The starting design was a helical minibinder of 91 residues, set against an HTH cro/C1-type domain-containing protein from the Terrabacteria group.

Target: MTNILQNEYRPDYVSAPGETLLETLNAMGMSQAELAKRMERPIKTINEIIQGKATITAETALQLERVLRIPASFWLKREQRYRESLAR

Starting design: SSKEEAKERAIELFPFVMSKVGRYVGEPIDREEFEKLIEEVLKEAKKLKISKKNIKKIEKAFSEFDGPEISDEFFDSVLSALINIIKKIKQ

The two are predicted to dock like this:
């Protein structure tokens, strides 16, 4: 019973933050390698965030804000809600 | 070139919108407060000389708001509109 109606009633759909990050990079013409360089992080870390294998920590969110000028609070809130949607 | 300048201005609008709207994602917002956000975004877009055609695209994305909160789905539609504007300025 529970699965039949959930597809049509999802007013609080949540995108994974890595999907948003990848779309942002593509729009700006910035590679993952360039982002990693500017964040001073390994490219593997960026890859794992985009794939959803790593969480976005406060440090990462602040680095994303510095490089992309997108508020750290956006990244952290999206990460929190995405994780909540997965736990449910 | 004027296309390169237009692209740079559209890219500058992106963090402005993310800052103004993105901080409210998942938060309640009343109609008056939401309309003020739209006005701020459109005022900034005009200041950045975003074309009337692209401003209409932004307005259309915001018109899909149906409250009582800025959902992730609604925000993603605004984000998609901005990204598409930036991409279409490419040569």
């Amino acid at each position: 019973m529970t699965n039949i109606l959930q597809n049509e009633y999802r007013p609080d759909y949540v995108s994974a933050p890595g999907e948003t990050l990848l779309e942002t990079l593509n729009a700006m013409g910035m590679s993952q390698a360039e982002l990693a360089k500017r964040m001073e992080r390994p490219i593997k870390t960026i890859n794992e965030i985009i794939q959803g294998k790593a969480t976005i920590t406060a440090e990462t969110a602040l680095q994303l804000e510095r490089v992309l000028r997108i508020p750290a609070s956006f990244w952290l809130k999206r990460e929190q809600r995405y994780r909540e949607s997965l736990a449910r | 070139s004027s296309k390169e300048e237009a692209k740079e201005r559209a890219i500058e609008l992106f963090p402005f919108v993310m800052s103004k709207v993105g901080r409210y994602v998942g938060e309640p917002i009343d109609r008056e407060e939401f309309e003020k956000l739209i006005e701020e975004v459109l005022k900034e877009a005009k200041k950045l000389k975003i074309s009337k055609k692209n401003i209409k695209k932004i307005e259309k994305a915001f018109s899909e708001f149906d409250g009582p909160e800025i959902s992730d789905e609604f925000f993603d539609s605004v984000l998609s509109a901005l990204i598409n504007i930036i991409k279409k300025i490419k040569q």

The binder made contact mainly through its first and fourth helices. On the first, Phe14, Pro15 and Met18 covered a largely nonpolar target surface around Met28, Ile70 and Phe74. On the fourth, Phe75 met the target's Phe74, while Asp72 and Asp76 faced its Arg78 and Arg81. All structures and binding outcomes here were computational estimates, and none was measured. Each step was compared with the incumbent, the best design up to that point.

Step 1, F75D, replaced the fourth-helix ring that lay against the target's Phe74. The substitution was predicted to destabilize the complex, and the variant could not be placed reliably. A carboxylate was probably a poor partner for that nonpolar surface.

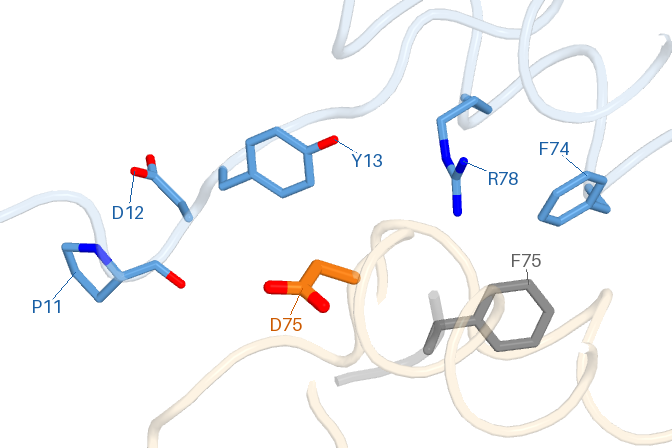
F75D overlaid on the incumbent's pose near target Phe74 and Arg78, with the old side chain gray, the new one orange and target residues blue. Each close-up shows one of several predicted models, with close polar atoms joined by dashes; the discussion ignores those that don't recur across predictions.

In step 2, I89V shortened a residue near the end of the fourth helix that had no consistent target contact. It was predicted to be tolerated, with essentially no change, and was not kept. Valine likewise stayed clear of the interface.

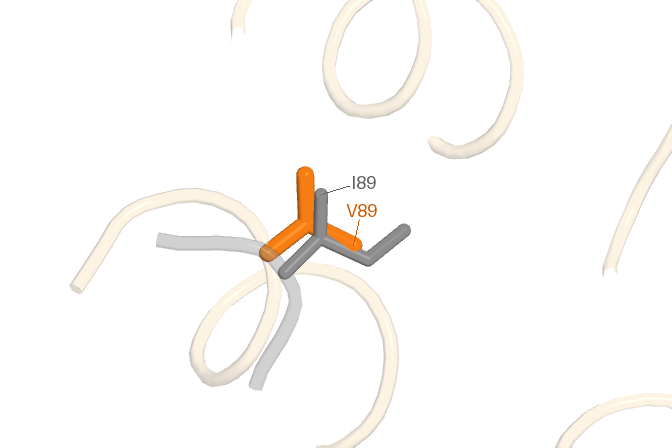
I89V, with no target residue close enough to draw.

Step 3 introduced L79K in the fourth helix, where leucine had only grazed the target's Thr20. Predicted binding was much stronger, and the variant became the incumbent. Lys79 formed a salt bridge with the target's Glu23, and the binder's Ser19 gained a hydrogen bond to the backbone of target Arg69. The long, positive side chain apparently made use of an acid that leucine could not pair with.

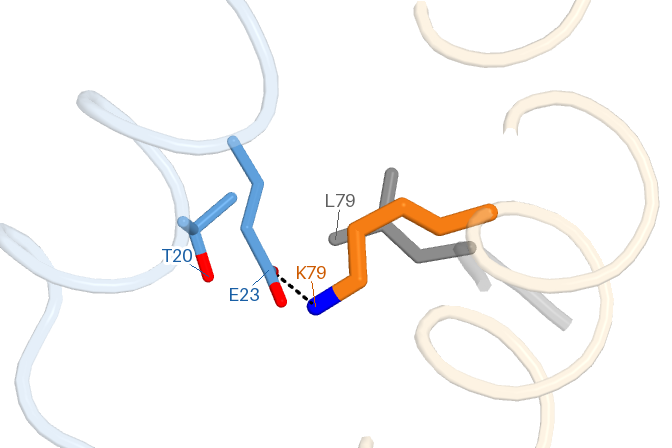
L79K beside target Thr20 and Glu23.

Step 4, E73Q, neutralized a fourth-helix glutamate that brushed the target's Arg10 and Tyr13. This was predicted to be advantageous and was carried forward. Gln73 made no persistent target contact in this model, so the contacts did not explain the gain.

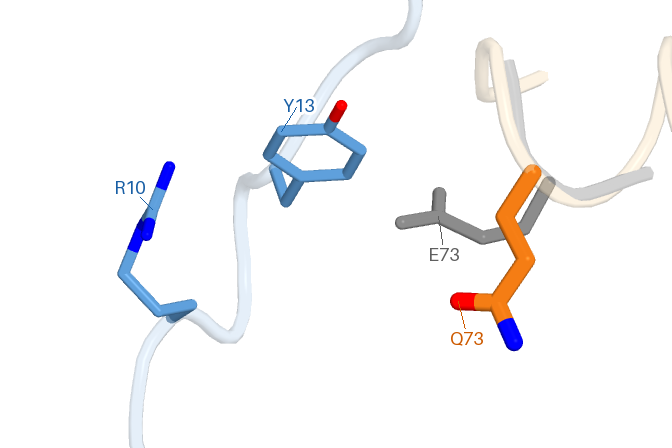
E73Q near target Arg10 and Tyr13.

Step 5 was S19G+K79M. The binder's Ser19 had hydrogen-bonded to the backbone of target Arg69, and its Lys79 had paired with target Glu23. Predicted binding weakened. The pose shifted, with Gly19 only skimming the target's Pro71 and Met79 its Thr20 and Glu23. Losing either polar interaction could have been responsible.

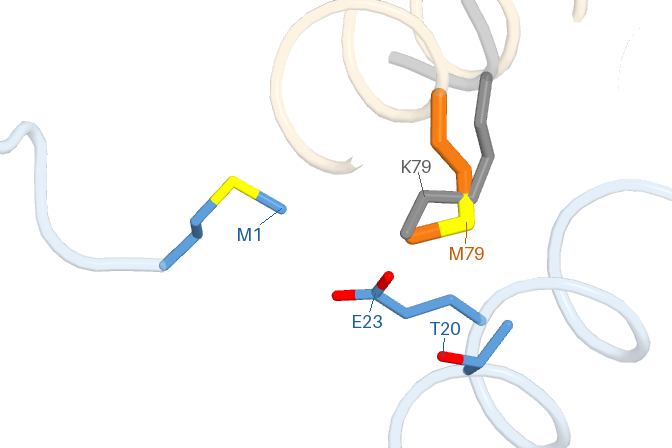
K79M with target Met1, Thr20 and Glu23.

In step 6, P15A replaced a first-helix proline in light contact with the target's Leu68 and Arg69. The substitution was predicted to be damaging. Ala15 settled against target Ile70, but the binder moved, losing the Ser19 hydrogen bond and the contact of its Val25 with target Phe74. The small side chain may have let the helix settle into a less favorable position.

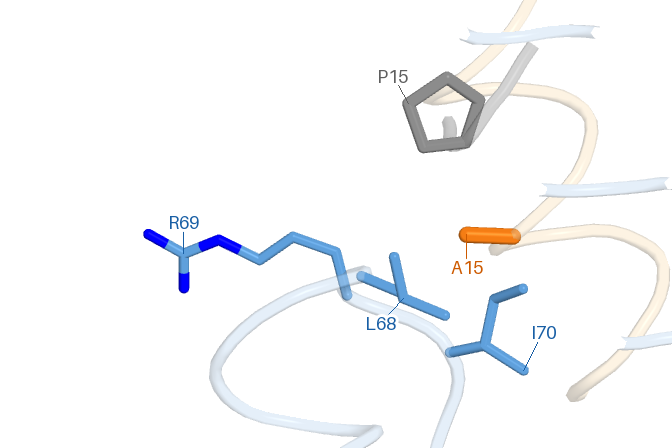
P15A among target Leu68, Arg69 and Ile70.

Step 7, S19R+K79F, put larger side chains in place of the serine bonded to target Arg69 and the lysine paired with target Glu23. Predicted binding fell sharply. Arg19 made only glancing contact with the target's Arg69 and Pro71, while Phe79 rested on its Thr20 and Glu23. The added packing seemingly could not replace the polar interactions, and Arg19 brought positive charge near a target arginine, though neither substitution was isolated.

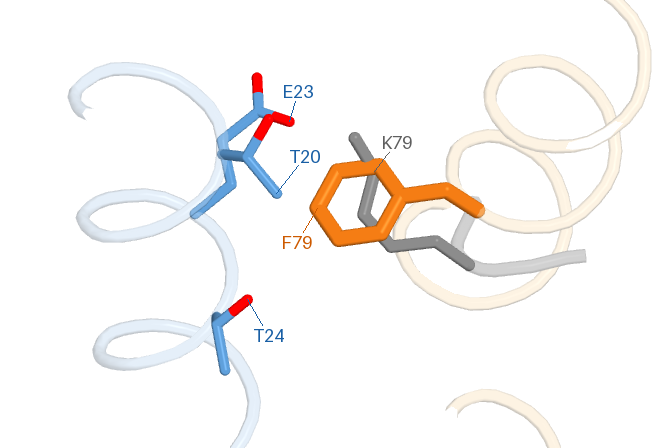
K79F next to target Thr20, Glu23 and Thr24.

Step 8 made D72N in the fourth helix, where aspartate had touched the target's Val14 and formed salt bridges with its Arg78 and Arg81. The complex was predicted to be greatly destabilized. In a shifted pose, Asn72 hydrogen-bonded to the target's Asp12, Arg78 and Tyr13 backbone. Because asparagine is nearly the same size as aspartate, the lost charge was the likely cause.

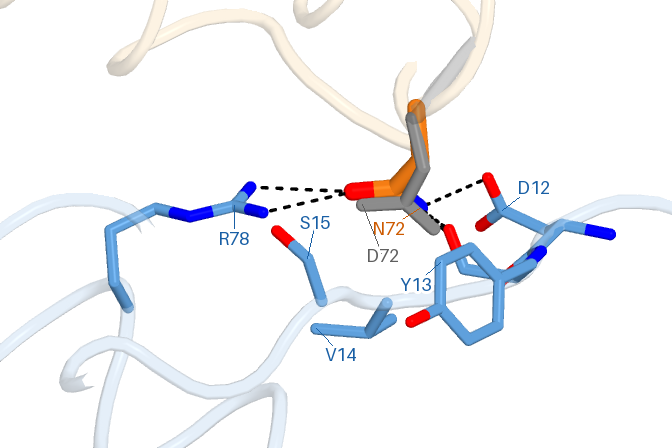
D72N near target Asp12, Tyr13 and Arg78, with the old binder overlaid on the new pose.

In step 9, F75L exchanged the ring against target Phe74 for a branched aliphatic group. The change was predicted to be severely damaging. Leu75 lay against the target's Arg78 instead, and the binder shifted, separating its Met18 from target Ile70. Hydrophobicity alone did not appear sufficient here.

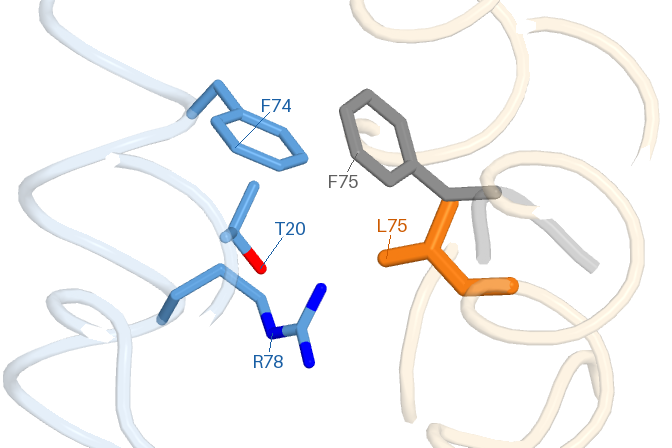
F75L with target Thr20, Phe74 and Arg78.

Step 10 combined I11V+P15M in the first helix, where Ile11 had contacted the target's Met28 and Pro15 had lightly touched its Leu68 and Arg69. The pair was predicted to stabilize the complex and became the incumbent. Val11 touched the target's Ala27 and Met28, and Met15 reached its Thr24, Met28 and Leu68. Methionine plausibly filled this patch better than proline or alanine had, although the credit could not be divided between the substitutions.

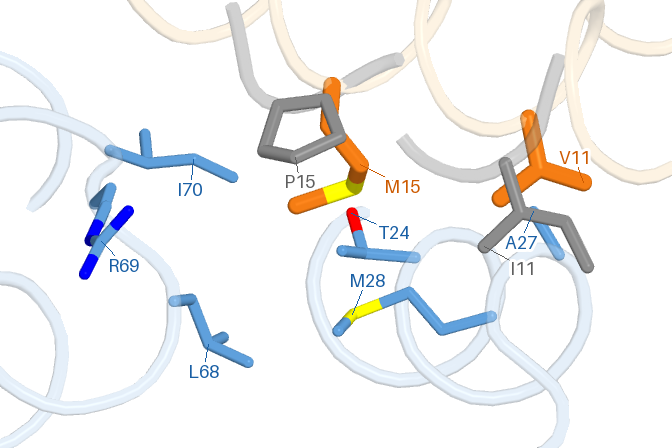
I11V+P15M with target Thr24, Ala27, Met28 and Leu68.

Step 11, D72R, reversed the charge of the residue paired with the target's Arg78 and Arg81. Predicted binding was far weaker, and no dependable pose emerged. Repulsion from those arginines probably compounded the loss of the salt bridges.

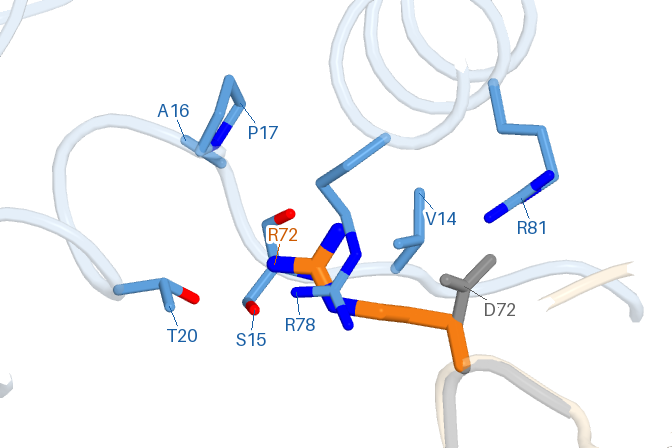
D72R overlaid on the incumbent's pose near target Val14, Arg78 and Arg81.

Step 12 was D72Q+F75L, altering both the acid facing those target arginines and the ring facing target Phe74. The combination was predicted to be highly damaging, and the binder's placement was uncertain. Leucine had already fared poorly on its own, so glutamine's share was unclear, though it too lacked aspartate's charge.

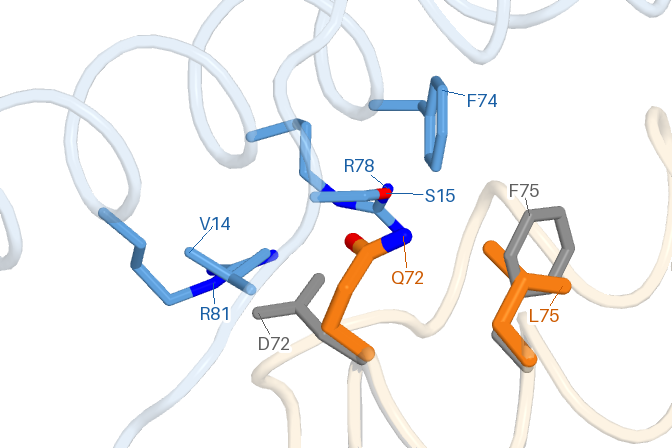
D72Q+F75L overlaid on the incumbent's pose near target Phe74, Arg78 and Arg81.

In step 13, F75M put a flexible chain in place of the ring on target Phe74. Predicted binding was weaker. Met75 preserved that contact and the binder's Lys79 gained a hydrogen bond to target Thr20, but its Phe14 parted from target Ala27. Methionine probably mimicked the ring's reach without supplying its flat face.

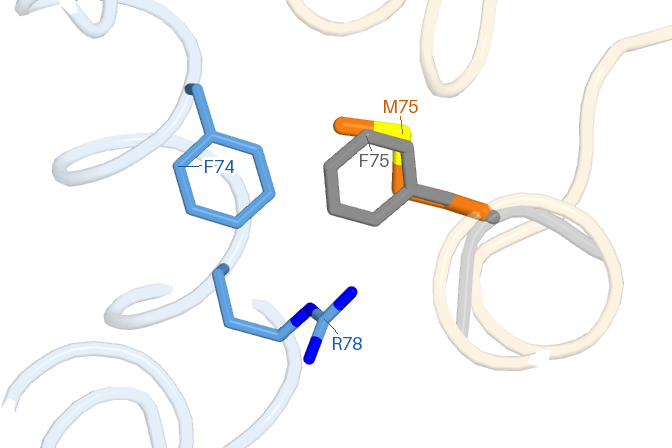
F75M beside target Phe74 and Arg78.

Step 14, F75V, placed a short, branched residue at the same contact with target Phe74. It was predicted to destabilize the complex substantially. Val75 scarcely reached the target's Phe74 and Arg78, and the binder's Ser19 lost its hydrogen bond. Valine was likely too small to fill the space.

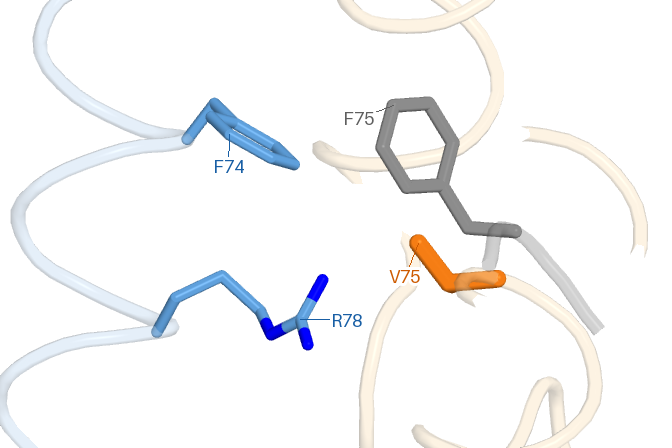
F75V near target Phe74 and Arg78.

Step 15, V25Q+F75W, changed a loop valine and the fourth-helix phenylalanine, both of which leaned on the target's Phe74. The result was much weaker predicted binding. Both new residues kept that contact, and Gln25 added a hydrogen bond to target Arg78, so the contacts offered no clear explanation. The larger ring, the polar amide or both may have fitted poorly.

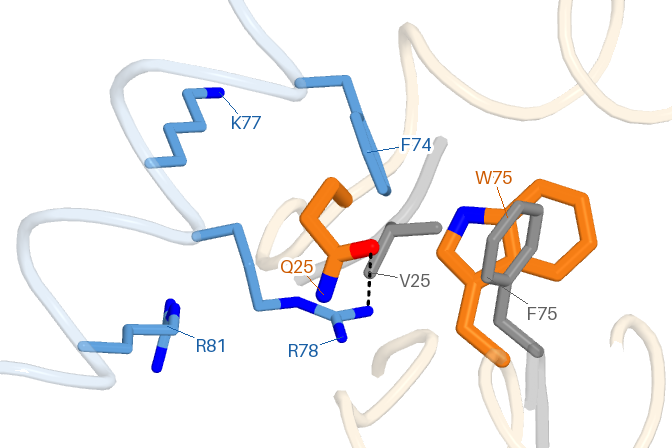
V25Q+F75W with target Phe74, Lys77, Arg78 and Arg81.

In step 16, D72W substituted a large aromatic group for the aspartate bridging to the target's Arg78 and Arg81. It was predicted to be damaging. Trp72 spread across the target's Phe74, Lys77, Arg78 and Arg81, but the salt bridges were gone, as were hydrogen bonds from the binder's Gln73 to the target's Tyr13 backbone and from its Asp76 to target Ser15. Broad packing may have partly offset the missing charge, since the setback was smaller than with asparagine or arginine.

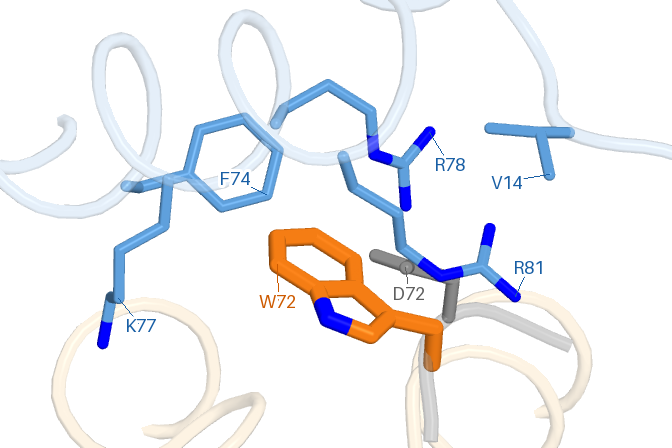
D72W with target Phe74, Lys77, Arg78 and Arg81.

The best design overall was the incumbent from step 10, carrying I11V+P15M+E73Q+L79K. Its interface was modelled with confidence, and its predicted binding was far stronger than that of the starting design.

Final design: SSKEEAKERAVELFMFVMSKVGRYVGEPIDREEFEKLIEEVLKEAKKLKISKKNIKKIEKAFSEFDGPEISDQFFDSVKSALINIIKKIKQ

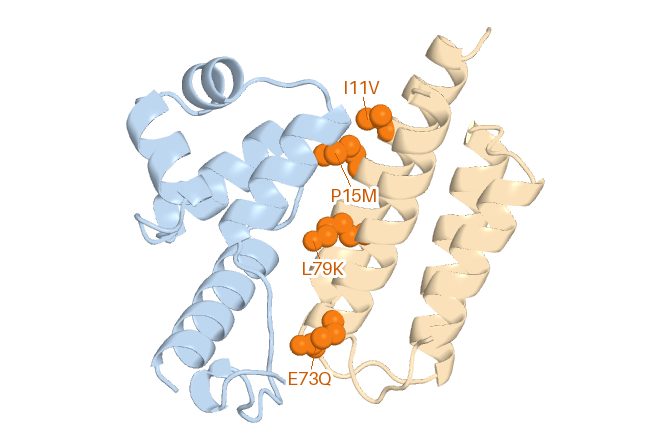
The final complex, with the target pale blue, the binder pale orange and side chains that differ from the start as orange spheres.

Against this target, the predictions favored complementary charges alongside closely fitted nonpolar packing. On the binder's fourth helix, that meant aspartate at 72 for the target's Arg78 and Arg81, lysine at 79 for its Glu23, and phenylalanine at 75 for its Phe74. Neutral glutamine was preferred to glutamate at binder position 73, for uncertain reasons. On the first helix, Met15 together with Val11 suited the patch around target Met28, and Ser19 supplied a hydrogen bond to the target's Arg69 backbone, though it was never varied alone.

The predictions disfavored removing or reversing the charge at binder position 72, even when new hydrogen bonds or packing appeared, as well as shrinking position 15 to alanine or replacing Ser19 and Lys79 together. At binder position 75, acidic and aliphatic side chains all fell short of phenylalanine, as did tryptophan when combined with Gln25.